Client: The target is a TnsA endonuclease N-terminal domain-containing protein from Nostocales.

Target sequence: MENDPEVLEYYYQLPPFKIQYKNAVGRNISHYHTPNFFVLRSTGAIWEEWKTVKALERLVLKYPGRYQKTETRHWHSLPEEAYAATYGLIYNICTNA

Starting minibinder: SNKKKMKKFIRNMLKILKKYKSKLSSKVKKALIAFIAHIIKQTFGASKEEIEKIVKEFEKELN

Predicted structure:
């Protein structure tokens, strides 16, 4: 019957925040991020970002160290994923499909 | 102002987390408090003392 995990709350007014992490060679990386929304679930919270496939294809070319395409319909941003994981949270890139 | 925006963010987060207090595990509550503390420090420039006060308030209200 249910297709999705229980979503408790969507919050659309997250302030922009700076993501800081160390990359594989030990350098500090810093950039600002403004997520589209924050999804609260009983199992945790998910930071979601929505981008078109066209935008993601450009981002992979322009910023290959930040955005990667791993499979036919899957894009990742390892810095944001690692940042979220530091707080026990999840970061997802979502697209129109 | 920056302080006004910070207080609004804190108020909204506390309201949401209190609403779902019984549905959130202790692990999730701690993760969210740490994330909120990070934002008020990095984005809003809150002092160490302000951050400690706010974290204690969240811990009190959610436990």
């Amino acid at each position: 019957m249910e297709n999705d995990p229980e979503v408790l709350e969507y919050y659309y007014q997250l302030p922009p925040f700076k993501i800081q992490y160390k990359n594989a060679v030990g350098r500090n990386i810093s950039h600002y991020h403004t997520p589209n929304f924050f999804v609260l679930r009983s199992t945790g919270a998910i930071w979601e970002e929505w981008k078109t496939v066209k935008a993601l294809e450009r981002l992979v070319l322009k910023y290959p160290g930040r955005y990667q395409k791993t499979e036919t319909r899957h894009w990742h941003s390892l810095p944001e994923e690692a940042y979220a994981a530091t707080y026990g949270l999840i970061y997802n890139i979502c697209t129109n499909a | 102002s920056n302080k006004k925006k910070m207080k609004k963010f804190i108020r909204n987060m506390l309201k949401i987390l209190k609403k779902y207090k019984s549905k959130l595990s202790s692990k999730v509550k701690k993760a969210l408090i740490a994330f909120i503390a990070h934002i008020i420090k990095q984005t809003f420039g809150a002092s160490k003392e302000e951050i400690e006060k706010i974290v204690k308030e969240f811990e009190k209200e959610l436990n």

Consultant: All structures and effects on binding discussed here are computed predictions, not laboratory measurements.

Client: If the starting binder acquires I10V+A34S, which direction does binding move?

Consultant: Probably nowhere; the prediction stays flat. The start has no reliable placement on the target. In the variant, V10 in binder helix 1 finds no lasting partner, and S34 in helix 2 only grazes target Y87. The start remains the baseline.

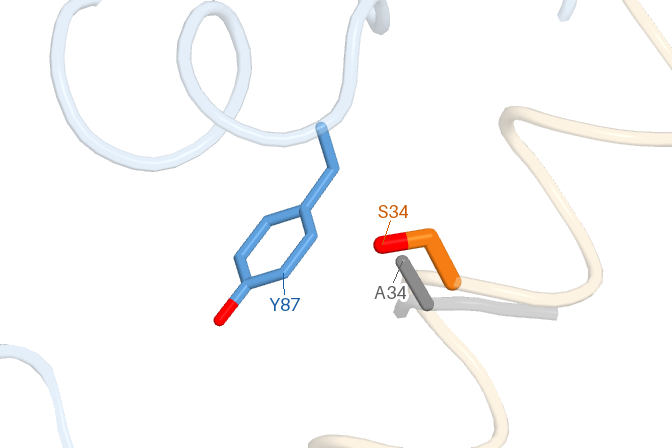
A34S beside target Y87, with the old side chain gray, the new one orange and target residues blue. These views use one predicted model apiece and draw its polar contacts as dashes; the text counts only contacts that most of the models share.

Client: Tighter or looser binding after K27R?

Consultant: Neither, by the prediction. This helix 2 substitution keeps the positive charge, and the arginine has no stable contact with the target, so it is dropped.

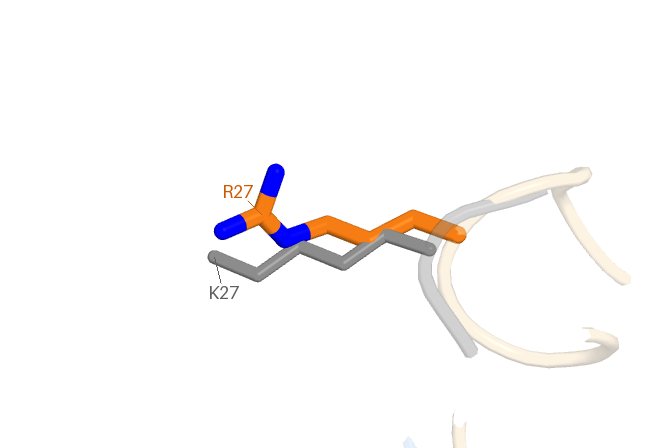
K27R, with no target residue near enough to draw.

Client: Is the N2S+T43G variant a weaker or stronger partner?

Consultant: Apparently neither, as modelled. S2 in helix 1 holds nothing steadily, while G43 in helix 2 merely brushes target P15, P16 and F17. Neither is kept.

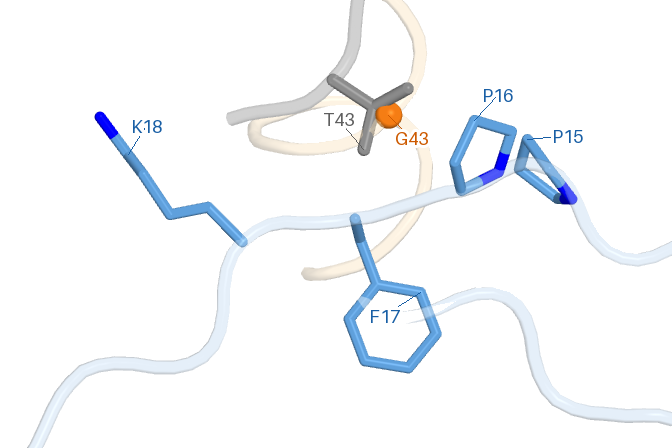
T43G with target P15, P16, F17 and K18.

Client: Suppose the baseline acquires F35W. Where does binding go?

Consultant: Sharply upward, the prediction says. The previously unsettled binder now rests W35, in helix 2, against target W47, Y83 and Y87, with a hydrogen bond to Y83. Tryptophan offers a broader ring than phenylalanine and an NH donor, which plausibly anchor it in this aromatic patch. This becomes the baseline.

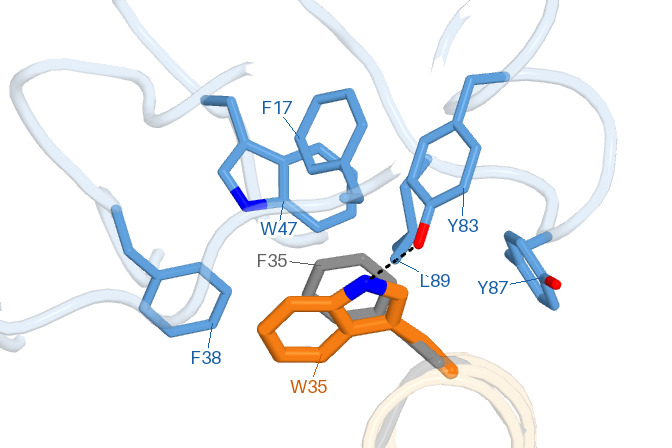
F35W among target F17, F38, W47, Y83, Y87 and L89.

Client: Tighter or looser after A34L?

Consultant: No real change is predicted. Leucine, like alanine, only skims target Y87, so the extra hydrophobic bulk seems to go unused. A34 stays.

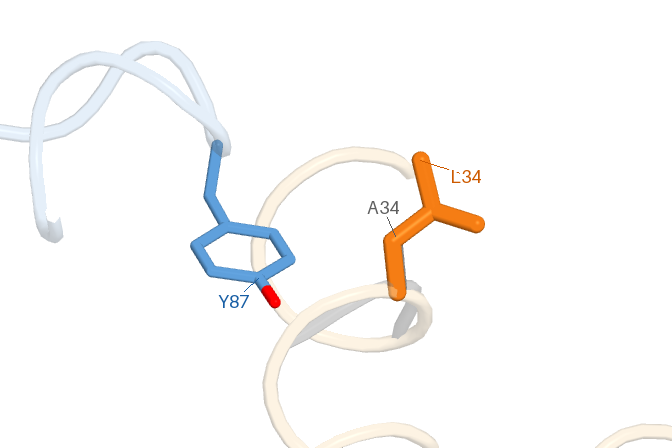
A34L beside target Y87.

Client: Does Y20Q+L32H make a weaker or stronger partner?

Consultant: Much weaker, it appears, with no dependable modelled placement. In the baseline, Y20 in helix 1 lies against target L8 and E9, hydrogen bonding to E9 and the L8 backbone. Binder L32 in helix 2 meets target F38 and L89. Losing the ring or putting polar histidine against that oily surface could each hurt, and the pair is discarded.

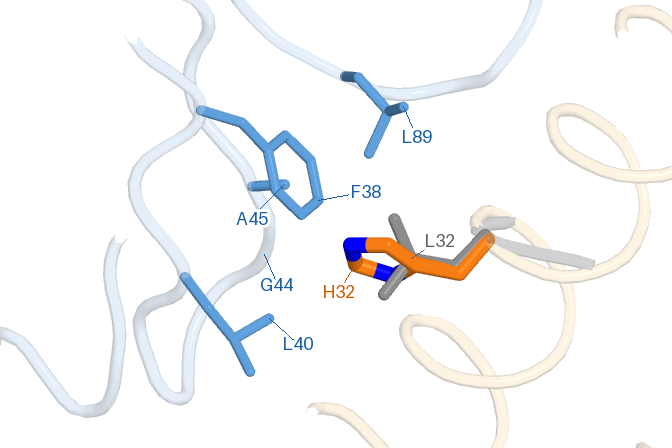
L32H with target F38, L40, G44, A45 and L89.

Client: Which way would binding move with L24K?

Consultant: Steeply downward in the prediction. L24, in the loop between the first two binder helices, leans on target L40; with lysine, no convincing complex emerges. A charge probably suits that hydrophobic spot poorly, so leucine stays.

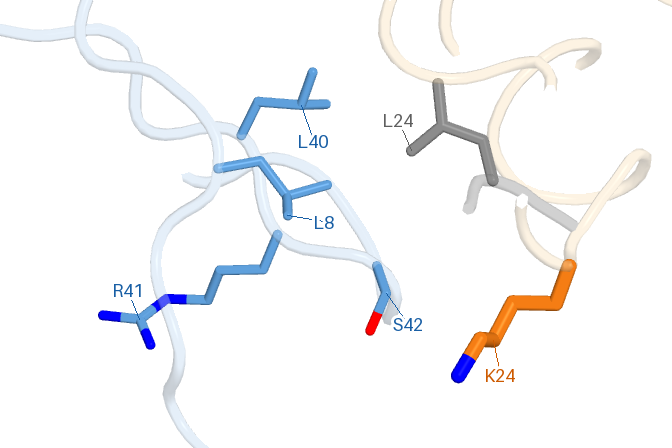
L24K laid onto the earlier design's pose, with target L8, L40, R41 and S42.

Client: Tighter or looser with F44P?

Consultant: Neither, as computed. F44 in helix 2 touches target P15, and proline gives that up. Other contacts shift: binder H38 and Q42 lose hydrogen bonds, for instance, while S25 gains a backbone bond to target S42 and W35 reaches target F38. Gains and losses may cancel, and the baseline stands.

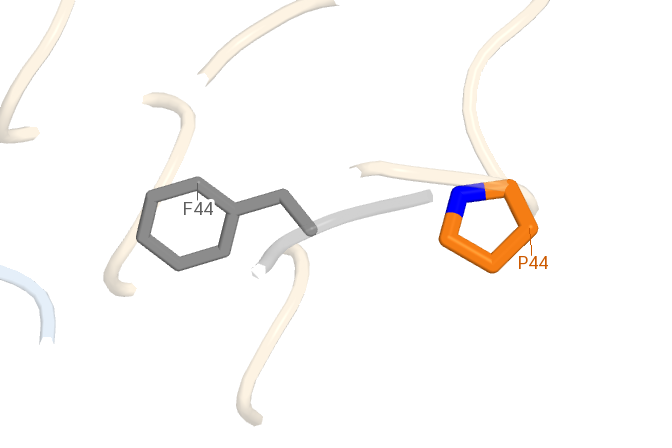
F44P, with the old binder laid onto the new pose and no target residue close enough to draw.

Client: Is the F9W variant weaker or stronger?

Consultant: Neither, on the prediction. In helix 1, tryptophan keeps phenylalanine's contact with target P15 and adds target Y11, while binder L17 and W35 gain packing too. The contacts don't explain why this brings no benefit. F9 stays.

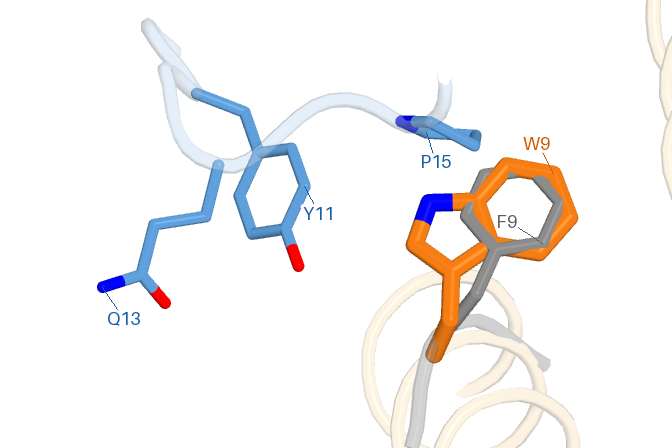
F9W with target Y11, Q13 and P15.

Client: If the baseline takes on K60R, where does binding head?

Consultant: It is expected to stay level. Neither side chain engages the target consistently from helix 3, and the substitution is left behind.

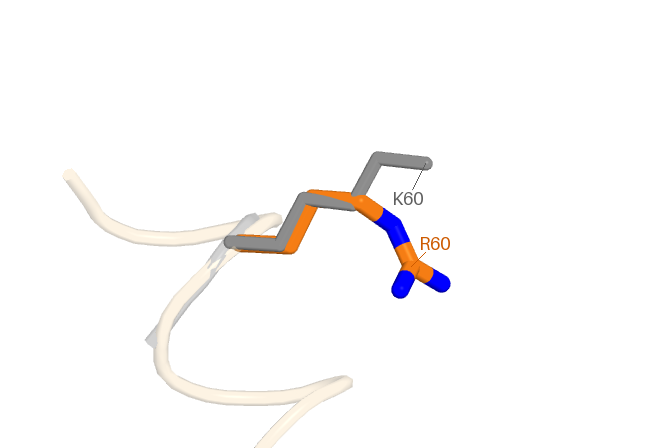
K60R, with no target residue within drawing range.

Client: Tighter or looser after K27R+L32V?

Consultant: Tighter, as modelled. Where K27 has no regular partner, R27 hydrogen bonds to the backbone of target T43 and G88. The smaller but still hydrophobic V32 keeps target F38 and lets go of L89. Binder M13 also reaches target F38, while Q42 loses a bond to target Y32. K27R alone is neutral on the unanchored start, which cannot settle the credit here. Both join the baseline.

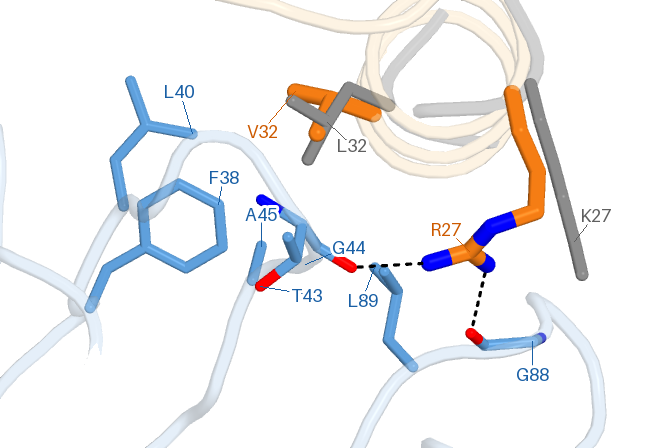
K27R+L32V with target F38, L40, T43, G88 and L89.

Client: Is W35I+H38R a weaker or stronger partner?

Consultant: Far weaker, the prediction suggests, and its position becomes uncertain. Binder W35 nestles among target F38, W47, Y83 and Y87, while H38, a helical turn along, touches and hydrogen bonds to both tyrosines. Isoleucine and arginine probably cannot reproduce the fit of those rings, though this step doesn't separate their effects. Both are rejected.

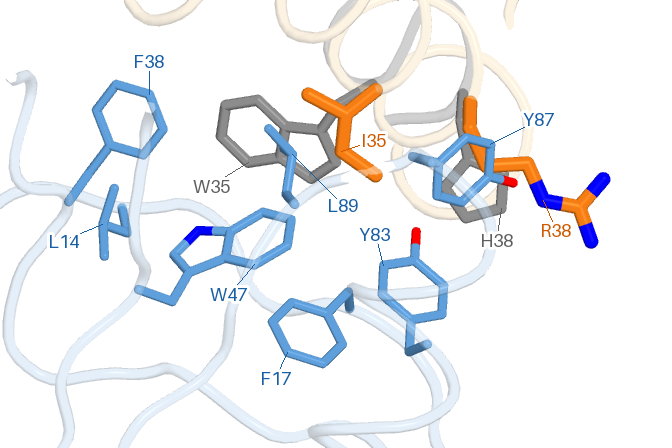
W35I+H38R with target L14, F17, F38, W47, Y83, Y87 and L89.

Client: Which direction would N12W+I39M take binding?

Consultant: A long way down, by the prediction. In helix 1, W12 still touches target Y11 but lacks asparagine's hydrogen bond to it. In helix 2, M39 covers target P15 and F17 as isoleucine does. Binder H38 and Q42 also lose bonds to target Y83 and the K18 backbone. Those two vanish with F44P at no net cost, however, so they are unlikely to be the whole explanation. The baseline holds.

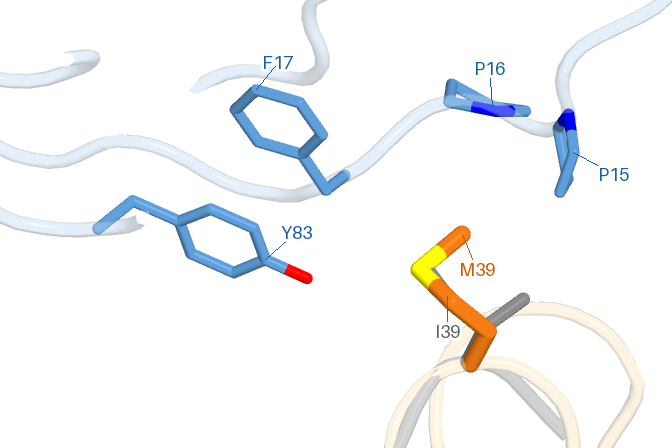
I39M with target P15, P16, F17 and Y83.

Client: Tighter or looser with I16V?

Consultant: Neither, really, as predicted. I16 in helix 1 spans target E9 and Y11. The shorter valine reaches only E9, and binder N12 loses its bond to Y11. These losses seem tolerable, but I16 stays.

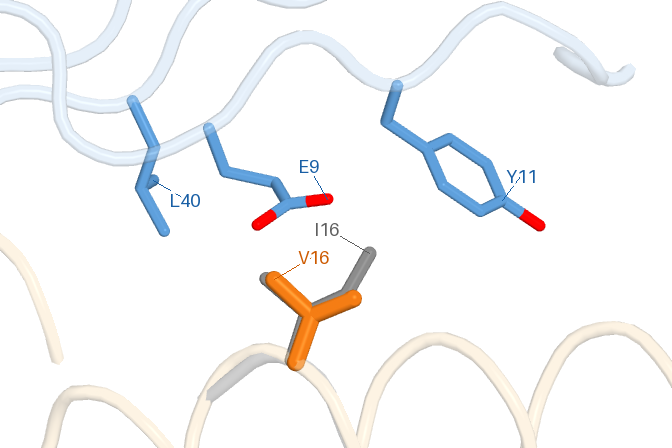
I16V with target E9, Y11 and L40.

Client: Is F9Y+Q42K weaker or stronger?

Consultant: Much weaker, it appears, with no trustworthy predicted arrangement. In the baseline, F9 meets target P15, and Q42 in helix 2 lies against target K18 and Y32, bonding to the K18 backbone. A new lysine might be repelled by K18. The tolerance of F9W also points toward Q42K, without proving it. Neither is adopted.

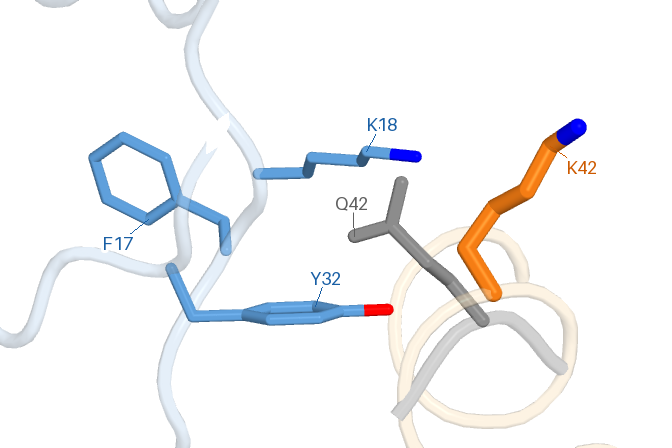
Q42K with target F17, K18 and Y32.

Client: Suppose the baseline acquires S25E. Which way does binding move?

Consultant: Upward, according to the prediction. S25 in the binder loop hardly reaches target S42. E25 makes a backbone-to-backbone hydrogen bond with it and rests on target T43, while binder A34 settles against target Y87. With no salt bridge involved, the benefit may come from better seating of the loop. E25 is carried forward.

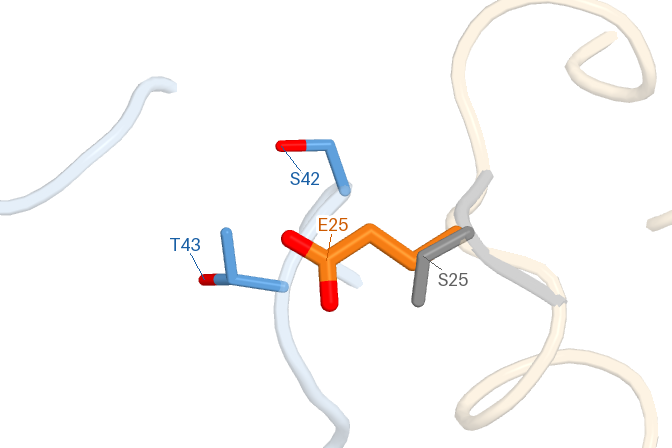
S25E with target S42 and T43.

Client: Tighter or looser after N12D+Y20H?

Consultant: Tighter, as computed. D12 preserves the packing and hydrogen bond with target Y11, and H20 preserves tyrosine's packing and bonds with target L8 and E9. The gains lie elsewhere on helix 1: binder K8 bonds to target Q13, and K19 forms a salt bridge with target E9. The helix may sit more favorably, though neither substitution can be credited alone. Both are kept.

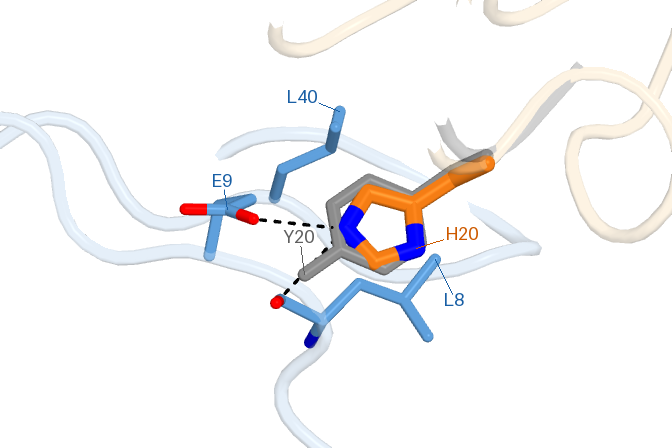
Y20H with target L8, E9 and L40.

Client: Which design comes out best overall?

Consultant: The one carrying N12D+Y20H+S25E+K27R+L32V+F35W. It is predicted to bind far better than the start, with a confidently modelled interface.

Its sequence: SNKKKMKKFIRDMLKILKKHKSKLESRVKKAVIAWIAHIIKQTFGASKEEIEKIVKEFEKELN

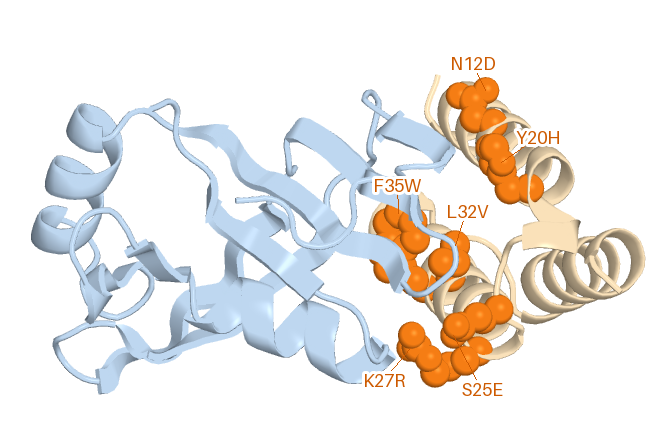
The whole final complex, with the target pale blue, the binder pale orange and side chains that differ from the start as orange spheres.

Client: What does this target want from a binder?

Consultant: Above all, the predictions favor tryptophan at binder position 35, set against target F38, W47, Y83 and Y87, with H38 bonding to the tyrosines. Around it they favor hydrophobic side chains at binder 24, 32 and 39, and glutamine at 42 for the target K18 backbone. Binder E25 and R27 add hydrogen bonds to the backbone of target loops. Along helix 1, a small polar residue at 12 suits target Y11, and a hydrogen-bonding ring at 20 suits target L8 and E9.

The predictions argue against lysine at binder 24, and against Y20Q+L32H, W35I+H38R, N12W+I39M and F9Y+Q42K, each judged only as a pair. Simply adding bulk at binder 9 or 34, or swapping lysine for arginine at 60, brings no expected gain.